# Nanobody variants against a bacterial ascorbate-specific phosphotransferase IIB component

The starting design was a 122-residue nanobody (VHH), modelled with all three CDR loops against the enzyme IIB component of a bacterial ascorbate-specific phosphotransferase system. Every structure and outcome described here was computed, and none was measured.

Target sequence: MKIMAVCGSGLGSSFMMEMNIKKVLAKLGVEAEVSHTDLSSVVADDADLFVMAKDIAASSNVPKEKLIVVKNIVGLAEFEEKLTAYFNQ

Starting nanobody: EVQLVESGGGLVQPGGSLRLSCAASGFTGMGYYLGWFRQAPGQEREFVAWIAIINGKTYYSDSAKGRFTISRDNAKNTVYLQMNSLKPEDTGVYFCAKRSLLIRDPNEASSWGQGTQVTVSS

In silico complex, binder last:
Amino acid sequence: MKIMAVCGSGLGSSFMMEMNIKKVLAKLGVEAEVSHTDLSSVVADDADLFVMAKDIAASSNVPKEKLIVVKNIVGLAEFEEKLTAYFNQ
Amino acid sequence: EVQLVESGGGLVQPGGSLRLSCAASGFTGMGYYLGWFRQAPGQEREFVAWIAIINGKTYYSDSAKGRFTISRDNAKNTVYLQMNSLKPEDTGVYFCAKRSLLIRDPNEASSWGQGTQVTVSS
């Protein structure tokens, strides 16, 4: 499984999102490759799941079923809540 | 509400093939498995196969390996079980099942279909 973090604030913010995702996946026991990119490089087939900041998700063409939207990219709690809900469908 | 509807069961001779279908509805996203269990008369349900909807990774019971193939069509929200080289011991009711990606026990399911009968008899 491949998960990609996307943020419009440059690569540093996307990398921070990637690290939050990795921490949550370790806690959940979910194995995945986690990477990051900027919005201009996003291709929907490059990952199984995308995690995007809210402000850029509206500009994305990634299918809704492959997309998790976060408001607070620095807070681990929102990532934990949303990833847990996504994988506990 | 989650709905799983099986089809494709029937009567077949030993050595024959059947393809089961399960149409899934009532939920969104891709964070789950869809799969198949079977139940012979007087027996407990047993696991047959799972497919992870997010990436298509498959898992099989020992009895299914090499003869059965699970596949998905995400555009139709449908999974298939191709059953080849069928034996009389494959006879039973085949149930479509759904399982969260967080549930690690392959013998657990959160939702079930009504089942489709498969009979392998000469």
């Amino acid at each position: 499984m491949k998960i990609m973090a996307v943020c419009g604030s440059g690569l540093g913010s996307s990398f921070m999102m990637e690290m939050n995702i990795k921490k949550v996946l370790a806690k959940l026991g979910v194995e995945a490759e986690v990477s990051h990119t900027d919005l201009s490089s996003v291709v929907a087939d490059d990952a199984d799941l995308f995690v995007m900041a809210k402000d850029i998700a509206a500009s994305s063409n990634v299918p809704k079923e492959k997309l998790i939207v976060v408001k607070n990219i620095v807070g681990l709690a929102e990532f934990e809540e949303k990833l847990t809900a996504y994988f506990n469908q | 509400e989650v709905q799983l509807v099986e089809s494709g069961g029937g009567l077949v001779q030993p050595g024959g093939s059947l393809r089961l279908s399960c149409a899934a509805s009532g939920f969104t996203g891709m964070g789950y498995y869809l799969g198949w269990f079977r139940q012979a008369p007087g027996q407990e349900r047993e696991f047959v196969a799972w497919i992870a909807i997010i990436n298509g990774k498959t898992y099989y019971s020992d009895s299914a390996k090499g003869r059965f193939t699970i596949s998905r069509d995400n555009a139709k929200n449908t999974v298939y079980l191709q059953m080849n080289s069928l034996k009389p011991e494959d006879t039973g009711v085949y149930f479509c099942a759904k399982r969260s990606l967080l549930i690690r026990d392959p013998n657990e399911a959160s939702s079930w279909g009504q089942g489709t009968q498969v009979t392998v008899s000469s």

Residues are numbered sequentially along each chain, without an antibody numbering scheme. The nanobody sat over the target's C-terminal end, where a helix carrying Y86 and F87 ran into a short tail, N88 and Q89. In CDR3, L101 and L102 lay against target F87 and made main-chain hydrogen bonds with it, S100 bonded to the F87 backbone and to N88, and K98 reached the Q89 backbone. In CDR1, M30 rested on target E65 and bonded through its backbone to Y86. In CDR2, I54 covered target M1 and D48.

Each variant was compared with its parent, the best design up to that point.

## 1. N55I

The CDR2 replacement N55I was predicted to impair binding. Asparagine had only grazed target M1 and D48, yet with isoleucine the nanobody could not be placed with confidence. A branched hydrocarbon may be a poor neighbor for a chain terminus and an acidic side chain, both of which favor polar company. The starting design remained the parent.

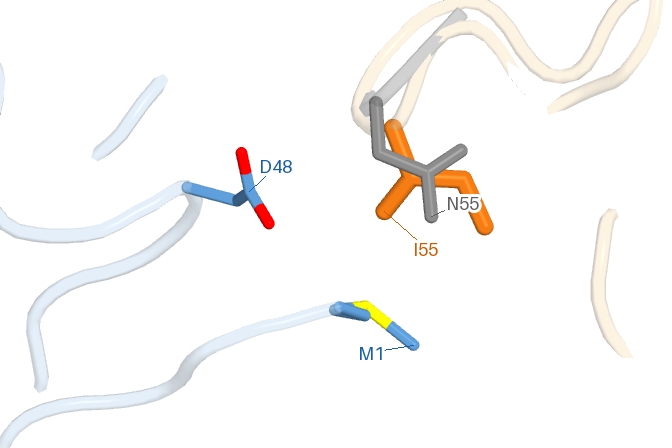
N55I is laid onto the parent's pose near target M1 and D48, with the old side chain in gray, the new one in orange and target residues in blue. The close-ups each come from a single predicted structure, whose polar contacts are dashed; some don't hold up in repeat predictions, and the text doesn't count them.

## 2. L102N

With L102N in CDR3, the modelled interaction got weaker. Leucine had lain against target F87 and N88 while its backbone bonded to that of F87, and no reliable arrangement emerged for the variant. Asparagine is similar in size but polar, so it probably could not reproduce leucine's fit against the aromatic ring.

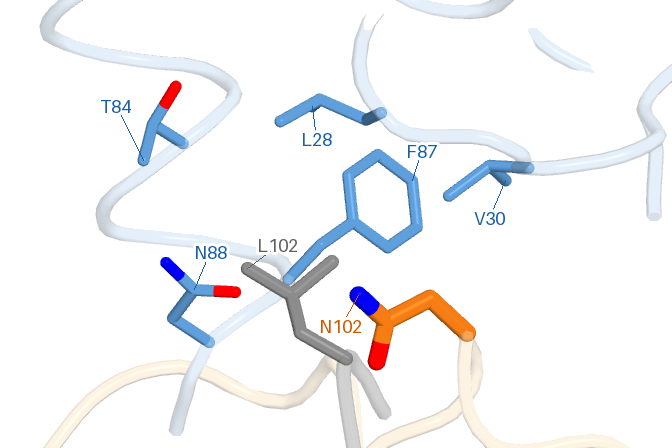
L102N is shown among target L28, V30, T84, F87 and N88.

## 3. R104K

R104K, also in CDR3, was computed to be favorable. Arginine had made only glancing contact with target L28 and G29, whereas lysine donated a hydrogen bond to the backbone of target G29. Both are positively charged, so the gain likely came from geometry, with lysine's compact amino group better placed to meet the carbonyl. The replacement was carried forward.

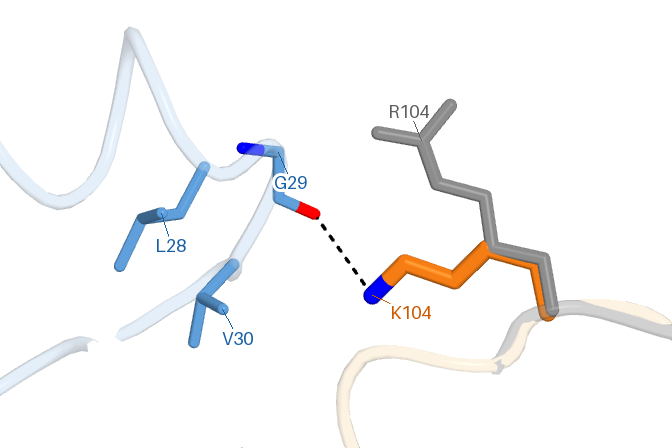
R104K is shown beside target L28, G29 and V30.

## 4. M30P

In CDR1, M30P was predicted to destabilize the complex. Methionine had rested on target E65, with its backbone bonded to Y86, and the proline variant had no well-defined binding mode. Proline lacks methionine's flexible reach, has no amide hydrogen and constrains the loop, any of which could have contributed.

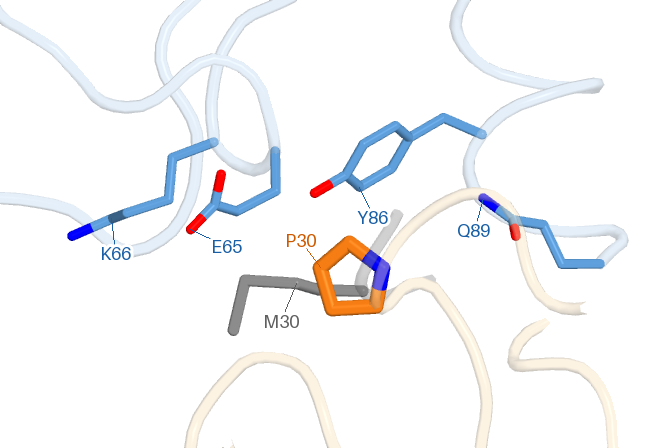
M30P is shown with target E65, K66, Y86 and Q89.

## 5. G31T

G31T was expected to reduce affinity sharply. This CDR1 glycine had sat close to target Y86 through Q89 while hardly touching them, and threonine left the nanobody's placement uncertain. Glycine's few contacts may have concealed a tight space with no room for a branched side chain.

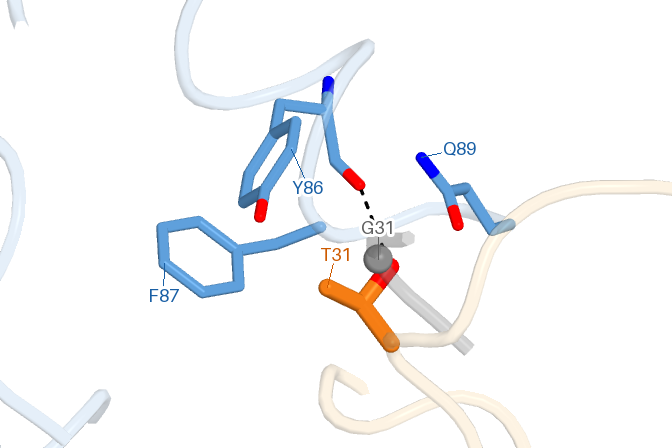
G31T is shown next to target Y86, F87 and Q89.

## 6. K104S

The modelled interaction became much weaker with K104S. The parent's lysine had bonded to the backbone of target G29, and the serine variant gave no dependable model of the complex. Serine can also donate a hydrogen bond, but it is uncharged and was probably too short to span the gap. Lysine stayed.

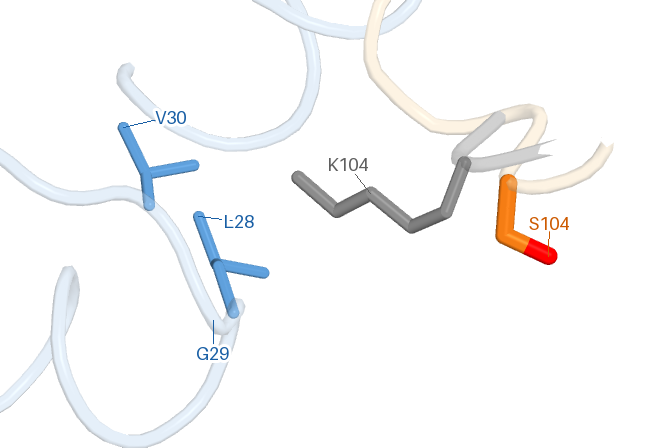
K104S is overlaid on the parent's pose near target L28, G29 and V30.

## 7. G29S

G29S, in the nanobody's CDR1, was predicted to improve binding. Glycine had only brushed target E65, Y86 and Q89. Serine settled against Y86, hydrogen-bonded to its backbone, and engaged Q89 through both side chain and main chain.

Its neighbors joined in: binder F27 now lay against target Q89, and binder T28 formed hydrogen bonds with it. Although binder L102 lost its main-chain bond to target F87, the closer hold of CDR1 on the tail apparently outweighed that. The new parent carried G29S and R104K.

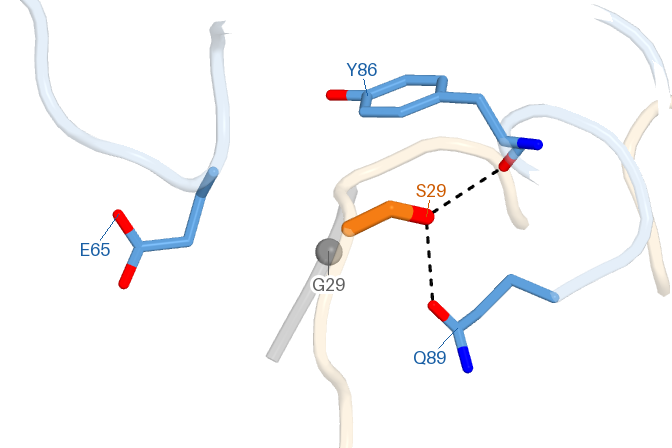
The binder's G29S is shown with target E65, Y86 and Q89.

## 8. I54R

The CDR2 replacement I54R was computed to be strongly unfavorable. Isoleucine had covered target M1 and D48, and with arginine no trustworthy placement was found. Although D48 offered an opposite charge, the result suggested that this position needed compact nonpolar packing more than a possible salt bridge.

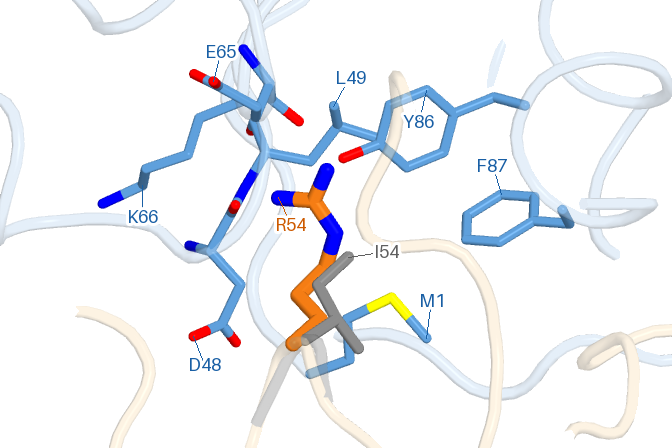
I54R is superimposed on the parent's pose amid target residues including M1, D48, E65, K66 and Y86.

## 9. N55D

N55D was predicted to stabilize the complex. Where asparagine had scarcely met the target, aspartate lay against target M1 and hydrogen-bonded to its backbone. Next door, binder I54 gained contact with target Y86.

Aspartate keeps asparagine's shape but adds a negative charge, which plausibly suited the target's amino terminus. A preference for a polar partner would also account for the earlier result with isoleucine. N55D joined G29S and R104K in the parent.

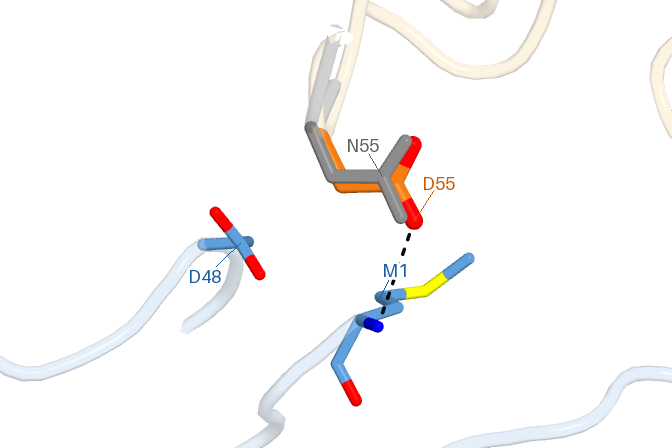
N55D is shown beside target M1 and D48.

## 10. K98V

At the base of CDR3, K98V was expected to reduce affinity. Lysine had lain along target Q89 and bonded to its backbone, while valine made no consistent contact with the target. Binder S29 exchanged a main-chain bond to Q89 for a side-chain one, and binder L101 lost touch with target V30. Lysine's length, and perhaps its charge near the terminal carboxylate, seemed to matter.

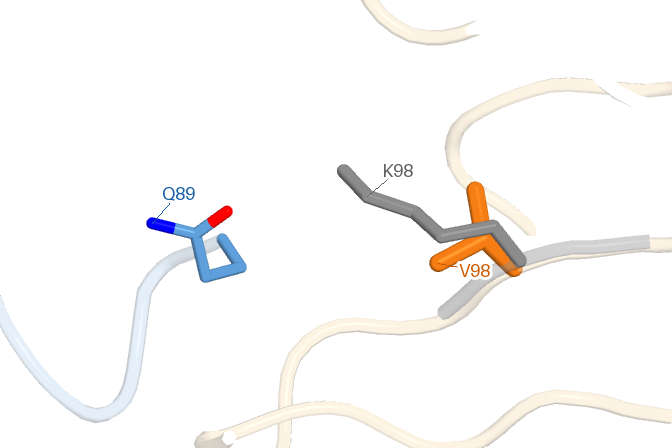
K98V is shown with target Q89.

## 11. M30I

M30I was predicted to impair binding severely. Methionine had contacted target E65 and, through its backbone, Y86, but the isoleucine variant could not be positioned reliably. Hydrophobic character alone was evidently insufficient. Taken with the proline result, this pointed to a need for a long, flexible side chain without bulk close to the backbone.

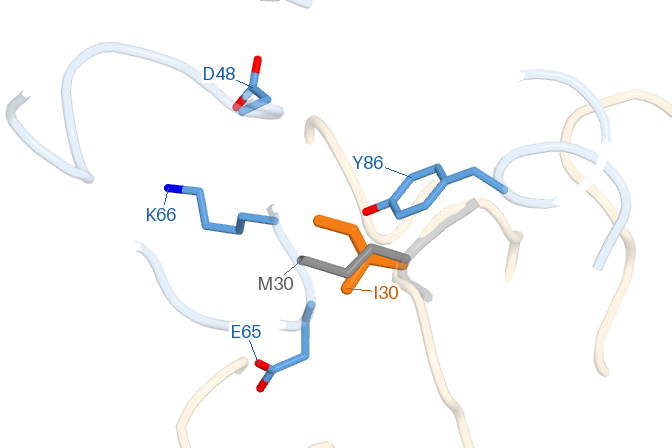
M30I is shown among target D48, E65, K66 and Y86.

## 12. S100G

S100G in CDR3 weakened the modelled interaction. Serine had hydrogen-bonded to target N88 and the F87 backbone, whereas glycine only skimmed F87 and Q89. Binder T28 also lost its main-chain bond to target Q89, and binder I54 its contact with target Y86.

Binder L102 regained its backbone bond to target F87 and reached T84, but this did not compensate. The missing hydroxyl was the likeliest cause, perhaps along with a looser loop.

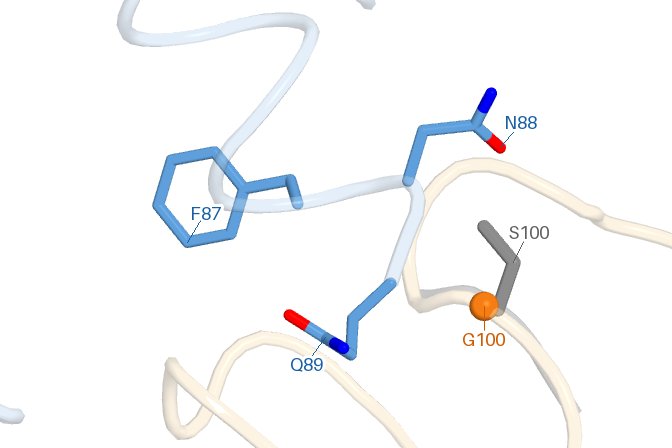
S100G is shown against target F87, N88 and Q89.

## 13. G31N

G31N was computed to be highly unfavorable. In place of glycine's light contact with target Y86 through Q89, there was no convincing bound arrangement. Asparagine fared as threonine had despite its different shape, which supported the idea that space at this position was scarce.

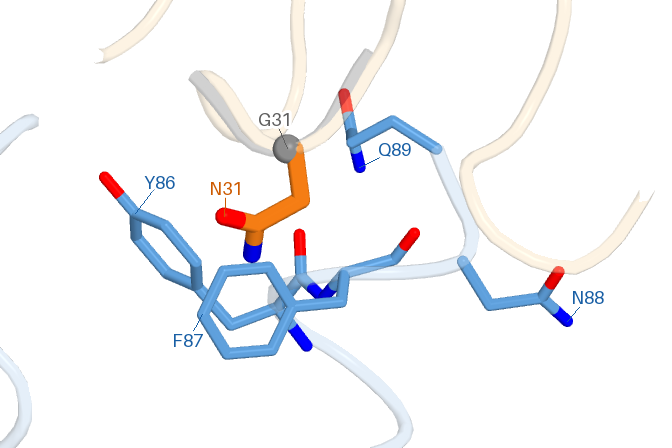
G31N is laid onto the parent's pose next to target Y86, F87, N88 and Q89.

## 14. L102W

L102W was predicted to destabilize the complex greatly. In this parent, leucine had nestled among target L28, F87 and N88, and with tryptophan the binding mode was unresolved. The indole ring was probably too large for that space. Alongside L102N, this implied that both moderate size and nonpolar character counted.

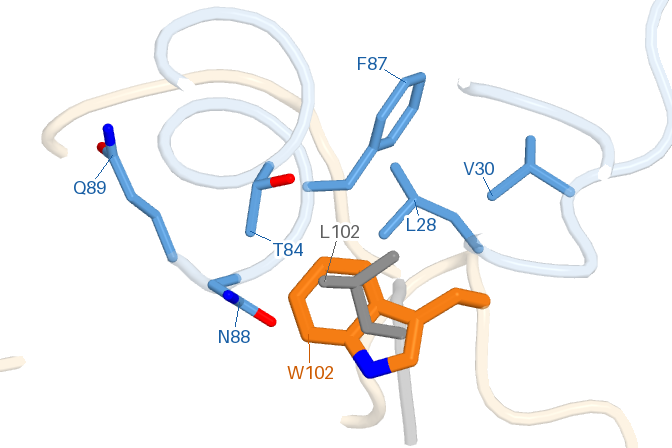
L102W is shown with target L28, V30, T84, F87, N88 and Q89.

## 15. G31A

With G31A, the modelled interaction got weaker. Alanine pressed against target Y86 and F87, which glycine had hardly touched. However, binder F27 lost its contact with target Q89, and binder T28 and S29 lost their main-chain bonds to it.

Even a methyl group appeared to shift CDR1 away from the tail, so a local gain in contact cost more elsewhere. The penalty was milder than for threonine or asparagine, consistent with alanine's smaller size.

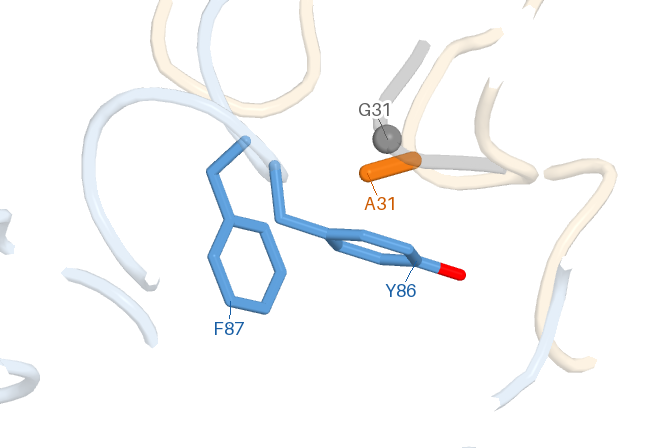
G31A is shown beside target Y86 and F87.

## 16. S29L

S29L was expected to reduce affinity substantially. Leucine lay against target E65, Y86 and Q89 but made none of serine's hydrogen bonds to Y86 and Q89. Binder F27 and T28 lost their hold on Q89 as well. Nonpolar bulk was apparently a poor substitute for the polar network around the small serine, and the parent was kept.

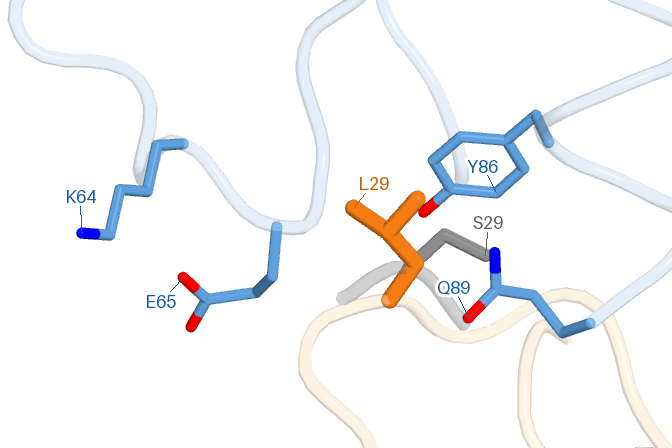
The binder's S29L is shown near target K64, E65, Y86 and Q89.

## The resulting design

The best design overall was variant 9, which combined G29S, N55D and R104K. It was predicted to bind far better than the starting nanobody, with moderate confidence in the modelled interface.

Final nanobody: EVQLVESGGGLVQPGGSLRLSCAASGFTSMGYYLGWFRQAPGQEREFVAWIAIIDGKTYYSDSAKGRFTISRDNAKNTVYLQMNSLKPEDTGVYFCAKRSLLIKDPNEASSWGQGTQVTVSS

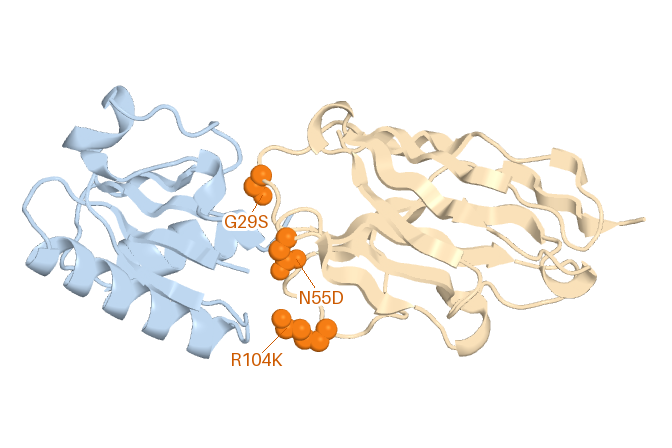
The whole final complex is shown with the target in pale blue, the binder in pale orange and the side chains from G29S, N55D and R104K as orange spheres.

## What this target wants from a binder

The predictions favored a binder that held the target's Y86 to Q89 stretch with both CDR1 and CDR3, often through hydrogen bonds involving backbone atoms. In CDR1, that meant a small hydroxyl side chain at 29, flexible methionine at 30 and glycine at 31, leaving F27 and T28 able to meet target Q89. In CDR3, it meant lysine's reach at 98, serine's hydroxyl at 100 and a medium-sized nonpolar side chain at 102. Binder L101 also lay against target F87, although it was never varied.

Around that core, the models preferred compact, nonpolar isoleucine at 54, aspartate at 55 facing target M1, and lysine at 104 reaching the backbone of target G29. They disfavored every side chain tried at 31, proline or branching at 30, hydrophobic replacements at 29 and 55, arginine at 54, a polar or oversized residue at 102, and shortening the hydrogen-bonding side chains of K98, S100 and K104.